Target, small ribosomal subunit protein uS11 from bacteria: MSSGVLNIQATFNNTIVTLADKDGNVIASSSSGSMGFKGTKKGTPFAASKVGDFIGEKAQAMGIKEVEAVIRGVGPGRESALRSFMGKGIEITAILDTTPVPHNGPKPKKRRRV

Starting antibody Fv, heavy and light chains: VH: QVQLQQSGAELVKPGASVKLSCKASGYNIALYFMYWVKQRPGQGLEWIGEIFPFSDSTNFNEKFKSKATLTVDKSSSTAYMQLSSLTSEDSAVYYCTRQGGFQYWGQGTLVTVSA VL: DIQMTQSPASLSVSVGETVTITCRASENIFSNLAWYQQKQGKSPQLLVYAANNLADGVPSRFSGSGSGTQYSLKINSLQSEDFGSYYCQHYQVTPFTFGGGTKLEIK

This is the structural model for those sequences.
């Protein structure tokens, strides 16, 4: 197995990274919460980088050479996790952003000030 | 094969601006962080900043935040760095480098700021 | 910002000798460290990533080690093509600063 799928879910309160093979079988999964970060620190770029490092080490040990990255969420850790994972020498073949986005919704009205 | 081809040497006057280019071939420029690095003659390497073309997000060394602007034209697979308000301290070789997975470096662009 | 202190700044050695170059980070960088070689007039070339992984095509006489804040590059049985400048760089958190460099010269 030399290729896989890297899923990154990044919210303001957590970053979750899952490595799977091409058949969808989970090889490794971790989160900033499971790494011991608490509260708002779970959503930080630093916490995300530790999750990415951990999953990247697992990918490297398994002989994964390349992944397709699937990213969900707009939290501040999404790129930090990806960068840390890539730093283990694993190529990226595609990036898919699956973040749910409201389409053409009304904008919130501004509050009137006196 | 992956290649980063940088624009040619620049001779510019103090106070002017210059825009350096870095054309990527052999891979999809959108998938990887692109760093820019400065090296003054006879001196070490300084990290200027990065751009992630997938999201256009940038990060800079604070020293260069008001000096450098990073952009990418994905359709031409070309990264750009604009340096503004040039002084003699900006005379250097500037490199672009793809980071993540295998690393690749451009050949460098010499910028000389002279009155 | 994380500061990288690299030593020595220069080193004069003979072919066949073993050299060690060190980098100290001002805080833990969790092995997010690269080593580069730069020959005069050329772009830097990656030697080591993640503190101890050799880049493809790098001779096995090069090795990286360390963790936390202390890292080293070792060159066993120096060859004539190994002379040049060497830099460490962390990539833990931006800015990704370089060490000051080590110039390796023939004795």
């Amino acid at each position: 197995m030399s290729s896989g799928v890297l899923n990154i879910q990044a919210t303001f309160n957590n970053t979750i990274v899952t490595l799977a093979d091409k058949d969808g079988n989970v090889i490794a999964s971790s989160s900033s919460g499971s790494m011991g970060f608490k509260g708002t620190k779970k959503g930080t770029p630093f916490a995300a980088s530790k999750v990415g490092d951990f999953i990247g080490e697992k990918a490297q040990a398994m002989g994964i050479k390349e992944v397709e990255a699937v990213i969900r969420g707009v939290g501040p850790g999404r790129e930090s996790a990806l960068r840390s994972f890539m730093g283990k020498g694993i190529e990226i073949t595609a990036i898919l952003d699956t973040t749910p986005v409201p389409h053409n919704g009304p904008k919130p009205k501004k509050r009137r000030r006196v | 094969q992956v290649q980063l081809q940088q624009s040619g040497a620049e001779l510019v006057k103090p106070g002017a601006s210059v825009k350096l280019s870095c054309k990527a071939s052999g891979y999809n420029i959108a998938l990887y962080f692109m760093y820019w690095v400065k090296q003054r003659p006879g001196q070490g390497l300084e990290w200027i900043g990065e751009i992630f073309p997938f999201s256009d997000s940038t990060n800079f060394n604070e020293k260069f935040k008001s000096k450098a602007t990073l952009t990418v034209d994905k359709s031409s697979s070309t990264a750009y760095m604009q340096l503004s308000s040039l002084t003699s301290e900006d005379s250097a070789v500037y490199y672009c480098t793809r980071q993540g997975g295998f690393q690749y470096w451009g050949q460098g662009t010499l910028v000389t700021v002279s009155a | 910002d994380i500061q990288m202190t690299q030593s020595p700044a220069s080193l004069s050695v003979s072919v066949g000798e073993t050299v060690t170059i060190t980098c100290r980070a001002s805080e833990n960088i969790f092995s997010n460290l690269a080593w580069y070689q730069q020959k005069q007039g050329k772009s830097p070339q990656l030697l080591v990533y993640a503190a101890n992984n050799l880049a493809d095509g790098v001779p096995s006489r090069f090795s990286g080690s360390g963790s936390g804040t202390q890292y080293s590059l070792k060159i066993n049985s120096l060859q004539s093509e190994d002379f040049g400048s060497y830099y460490c760089q962390h990539y833990q958190v931006t800015p990704f600063t370089f060490g000051g460099g080590t110039k390796l010269e023939i004795k």

The site spans target helices bearing Phe46, Lys50, Asp53, Glu79, Arg83 and Met86, a loop from Gly89 to Thr93, and a strand containing Ile95. Numbering is sequential along each chain. All structures and binding effects here are inferred by computation, and none is measured. Each trial is compared with the incumbent, the best design so far.

Heavy Leu31 lies against target Thr93, Ala94 and Ile95. What does Leu31→Val do?

Prediction: Binding is much weaker, and no reliable pose emerges. Valine is shorter and branches next to the backbone, which may spoil the fit against the strand.

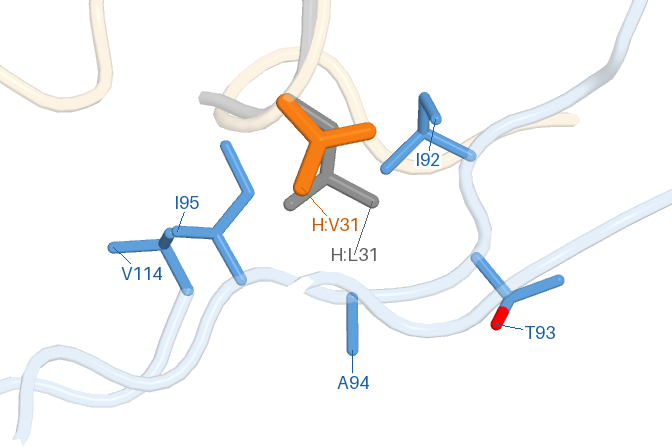
Heavy Leu31→Val near target Thr93, Ala94 and Ile95, with the old side chain gray, the new one orange and target residues blue. These views use one predicted model apiece and draw its polar contacts as dashes; the discussion ignores those that don't recur across predictions.

Heavy Gly100, in CDR-H3, only grazes target Met86. How does Gly100→Pro fare?

Prediction: Affinity increases, making this the incumbent. Proline packs against target Arg83, Met86 and Gly87, although contacts from heavy Tyr32 to target Ile92 and light Gln92 to target Lys50 lapse. Its ring probably adds nonpolar surface while stiffening the loop.

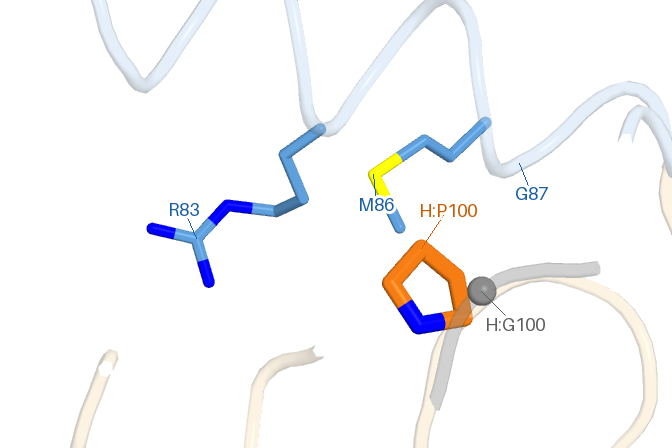
Heavy Gly100→Pro beside target Arg83, Met86 and Gly87.

Heavy Ser57 hydrogen-bonds to target Glu79, and heavy Pro100 meets target Arg83, Met86 and Gly87. What follows from Ser57→Gly with Pro100→Ser?

Prediction: The calculation strongly disfavors the pair. Gly57 makes no lasting contact, and Ser100 only brushes target Met86. Either the lost hydrogen bond or the lost packing could be responsible.

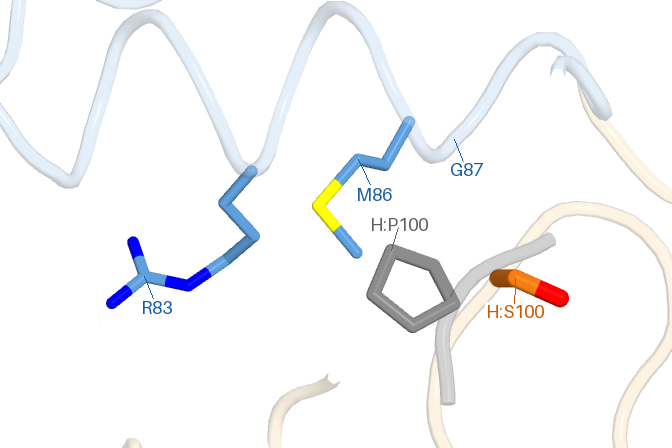
Heavy Pro100→Ser beside target Arg83, Met86 and Gly87.

Heavy Ser57 bonds to target Glu79, while light Phe30 rests on target Phe46 and Lys50. What about Ser57→Asp with Phe30→Tyr?

Prediction: Affinity decreases sharply, with no dependable pose. Aspartate may repel target Glu79, but the tyrosine's added hydroxyl could also contribute.

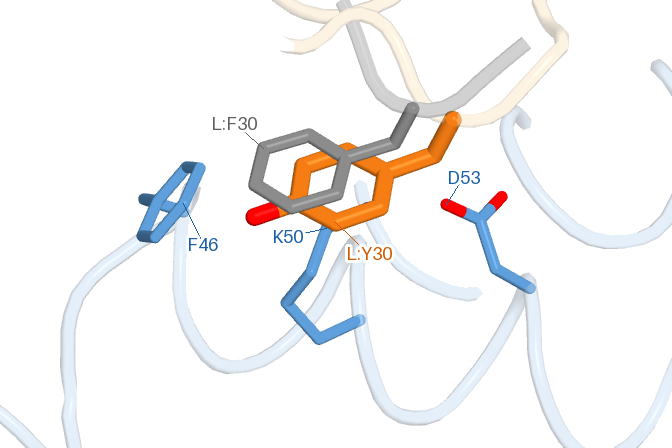
Light Phe30→Tyr near target Phe46, Lys50 and Asp53.

Heavy Phe54 covers target Ile95 and Asp97. What is the effect of Phe54→Leu?

Prediction: Binding is far weaker, and the antibody's placement becomes uncertain. Leucine is also hydrophobic, so the broad, flat ring may be what suits this strand.

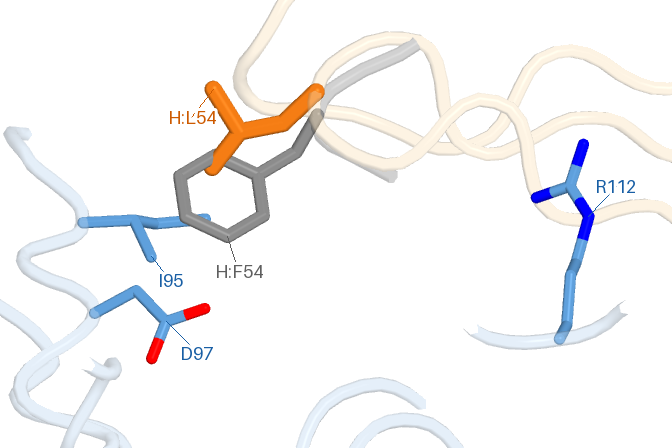
Heavy Phe54→Leu near target Ile95, Asp97 and Arg112.

Heavy Ala30 skims target Ile95, and heavy Ser57 bonds to target Glu79. How do Ala30→Trp and Ser57→Pro fare together?

Prediction: They are heavily disfavored. Trp30 finds no steady partner. Pro57 and heavy Phe33 pack against target Glu79, but proline cannot donate a hydrogen bond. That loss may matter, though neither substitution is tested alone.

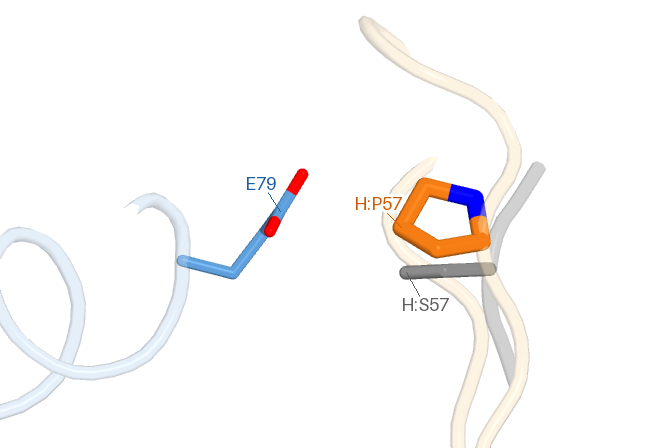
Heavy Ser57→Pro beside target Glu79.

Heavy Leu31 contacts target Thr93, Ala94 and Ile95, and heavy Phe33 leans on target Arg83. What comes of Leu31→Trp with Phe33→Trp?

Prediction: A large decrease in affinity follows, without a credible pose. One or both tryptophans may be too bulky for the available space.

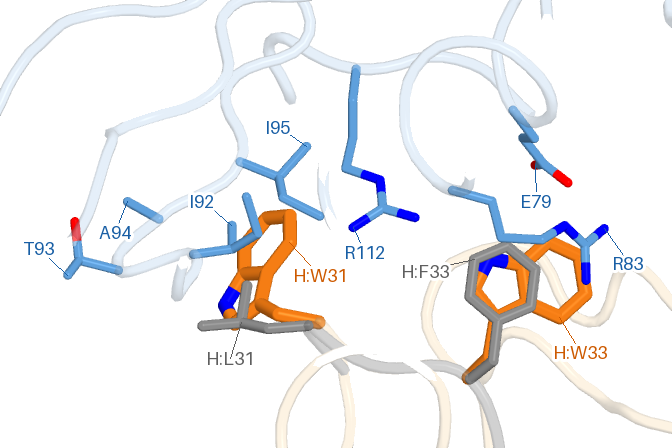
Heavy Leu31→Trp and Phe33→Trp laid onto the earlier design's pose, near target Arg83, Thr93, Ala94 and Ile95.

Heavy Pro100 touches target Arg83, Met86 and Gly87, and light Phe96 also meets Arg83. What happens with Pro100→Glu and Phe96→Ile?

Prediction: Binding weakens greatly, and the pose is unresolved. Glutamate may sit poorly beside target Met86, or the arginine may need an aromatic neighbor; the trial cannot separate these.

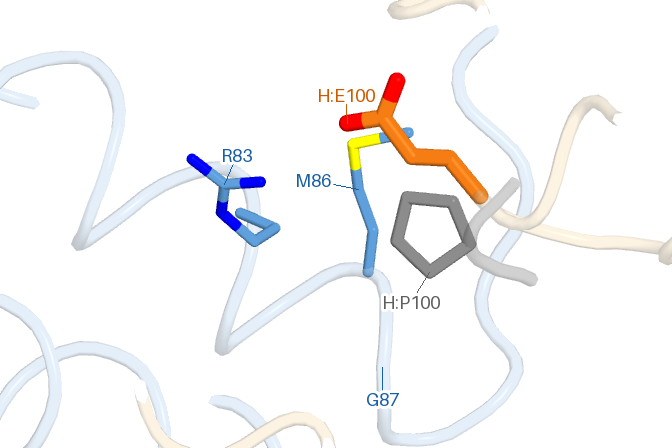
Heavy Pro100→Glu laid onto the earlier design's pose, near target Arg83, Met86 and Gly87.

Light Val93 has no stable target contact, and light Thr94 just reaches target Arg83. What do Val93→Asn and Thr94→Leu do?

Prediction: The calculation favors the pair, and both join Pro100 in the incumbent. Asn93 grazes target Phe46, Leu94 only brushes target Arg83, and light Gln92 regains its hydrogen bond to target Lys50. Such slight direct contacts explain little, so CDR-L3 may simply be better positioned.

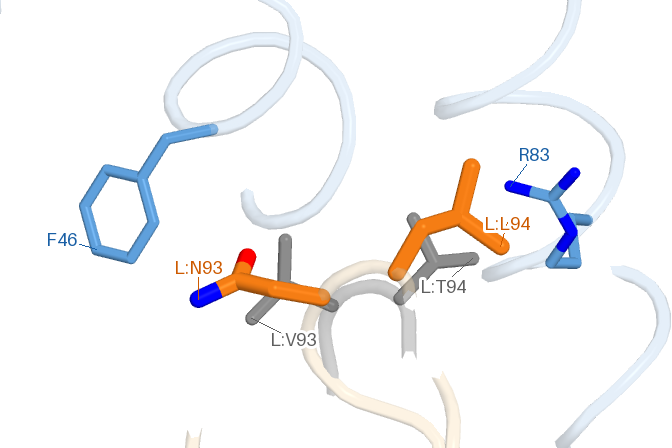
Light Val93→Asn and Thr94→Leu near target Phe46 and Arg83.

Heavy Ser57 still hydrogen-bonds to target Glu79. How does Ser57→Arg compare?

Prediction: Affinity decreases. This is despite Arg57 packing and forming a salt bridge with target Glu79, and light Tyr91 gaining contact with target Gly87. Immobilizing and desolvating a long, charged side chain may cost more than the bridge returns.

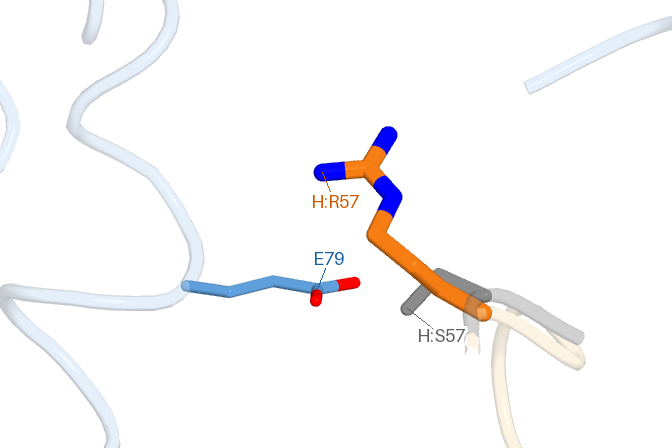
Heavy Ser57→Arg beside target Glu79.

Heavy Tyr32 packs against target Met86 and Ile92, and hydrogen-bonds to Glu91 and the Ile92 backbone. What does Tyr32→Asn bring?

Prediction: Binding is stronger, and Asn32 enters the incumbent. It hardly touches target Met86, and heavy Pro100 loses target Arg83 and Gly87. However, heavy Phe33 now packs on target Met86, light Tyr91 on Gly87 and light Leu94 on Arg83. Removing the large ring may let these neighbors settle against the helix.

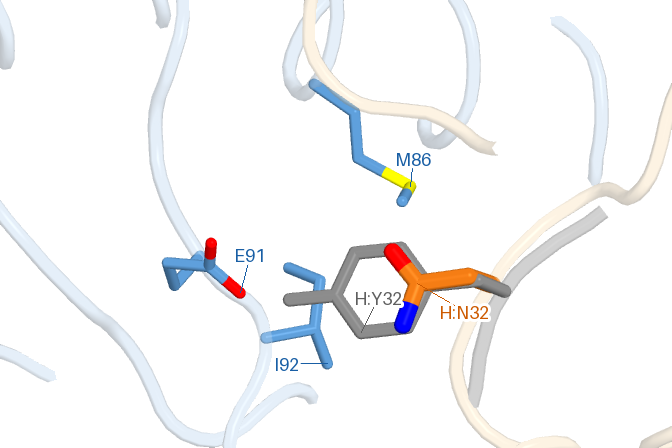
Heavy Tyr32→Asn near target Met86, Glu91 and Ile92.

Heavy Leu31 now touches target Thr93, Ala94, Ile95 and Val114, while heavy Asn32 skims target Met86. What about Leu31→Asn with Asn32→Tyr?

Prediction: The combination is disfavored. Asn31 hydrogen-bonds to the backbone of target Ile92 and Thr93, and Tyr32 recovers its former contacts, but both heavy position 31 and heavy Phe54 lose target Val114. The returning ring may again hinder the overall fit.

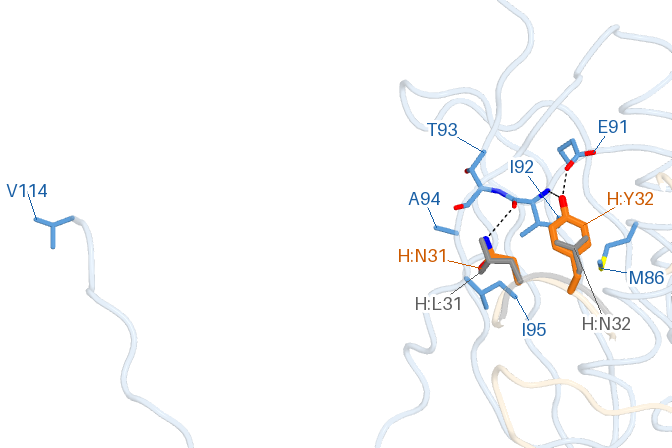
Heavy Leu31→Asn and Asn32→Tyr near target Met86, Glu91 to Ile95, and Val114.

And what of heavy Leu31→Asn alone, replacing the side chain that lies on target Thr93, Ala94, Ile95 and Val114?

Prediction: Affinity is essentially unchanged, so the incumbent keeps leucine. Asn31 packs on target Ala94 and hydrogen-bonds to the Thr93 backbone, perhaps offsetting lost hydrophobic contact. Unlike valine, asparagine branches at the same carbon as leucine, suggesting that shape matters here. The result also points to Tyr32 as the liability in the previous trial.

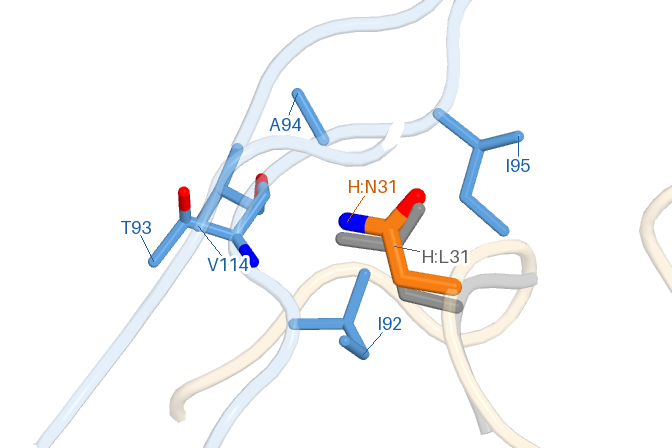
Heavy Leu31→Asn near target Thr93, Ala94, Ile95 and Val114.

Light Leu94 and Phe96 both press against target Arg83. What results from Leu94→Pro with Phe96→Arg?

Prediction: Binding is much weaker. Pro94 loses steady contact, Arg96 puts a positive charge against target Arg83, and the salt bridge from heavy Glu50 to that arginine disappears. Repulsion is a plausible cause, though proline may also distort the loop.

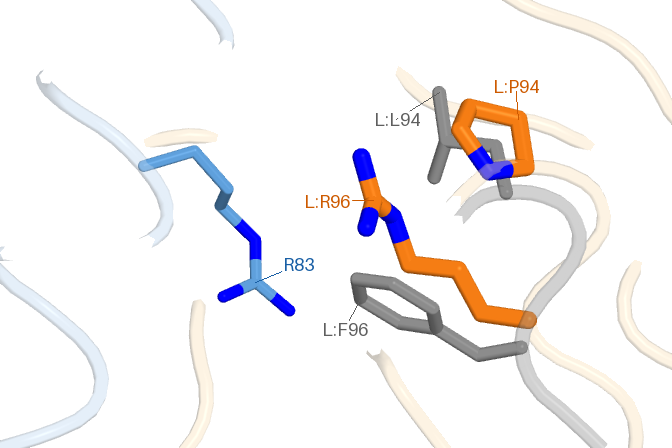
Light Leu94→Pro and Phe96→Arg beside target Arg83.

Heavy Phe33 sits against target Arg83 and Met86. How does Phe33→Val fare?

Prediction: Affinity decreases steeply. Val33 scarcely reaches target Met86, and heavy Phe52 shifts from target Leu82 and Ile95 toward Arg83. The ring at position 33 probably both covers the helix and holds its neighbor in place.

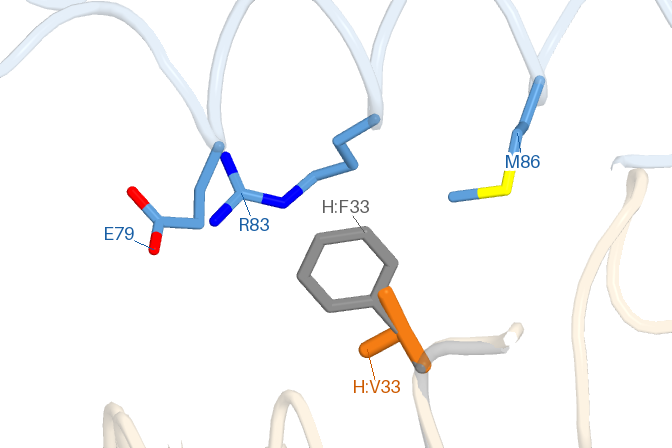
Heavy Phe33→Val near target Glu79, Arg83 and Met86.

The best design carries heavy Tyr32→Asn and Gly100→Pro with light Val93→Asn and Thr94→Leu. Its predicted binding is far stronger than the starting antibody's, and its interface is modelled with confidence.

Final sequences: VH: QVQLQQSGAELVKPGASVKLSCKASGYNIALNFMYWVKQRPGQGLEWIGEIFPFSDSTNFNEKFKSKATLTVDKSSSTAYMQLSSLTSEDSAVYYCTRQPGFQYWGQGTLVTVSA VL: DIQMTQSPASLSVSVGETVTITCRASENIFSNLAWYQQKQGKSPQLLVYAANNLADGVPSRFSGSGSGTQYSLKINSLQSEDFGSYYCQHYQNLPFTFGGGTKLEIK

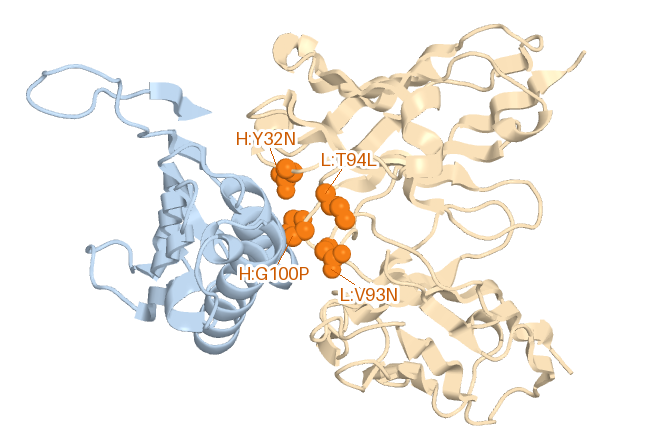
The final complex, with the target pale blue, the antibody pale orange and side chains that differ from the start as orange spheres.

What does this target want from a binder?

The predictions favor surrounding target Arg83 and Met86 with nonpolar side chains: heavy Phe33 and Pro100, and light Leu94 and Phe96, with heavy Glu50 supplying the countercharge. Along the strand bearing target Ile95, they favor an aromatic ring at heavy 54 and leucine or asparagine at heavy 31. Small polar residues suit heavy 32, where asparagine outdoes tyrosine, and heavy 57, where serine bonds to target Glu79. The favored design also retains heavy Phe52 on target Leu82, heavy Arg98 paired with target Glu91, and light Phe30 on target Phe46 and Lys50, although none is tested alone.

The calculations argue against replacing the rings at heavy 33 and 54 with smaller aliphatic groups, and against valine at heavy 31 or arginine at heavy 57. Less certainly, they discourage positive charge beside target Arg83 and negative charge beside target Glu79. Overall fit appears to matter more than any added hydrogen bond or salt bridge.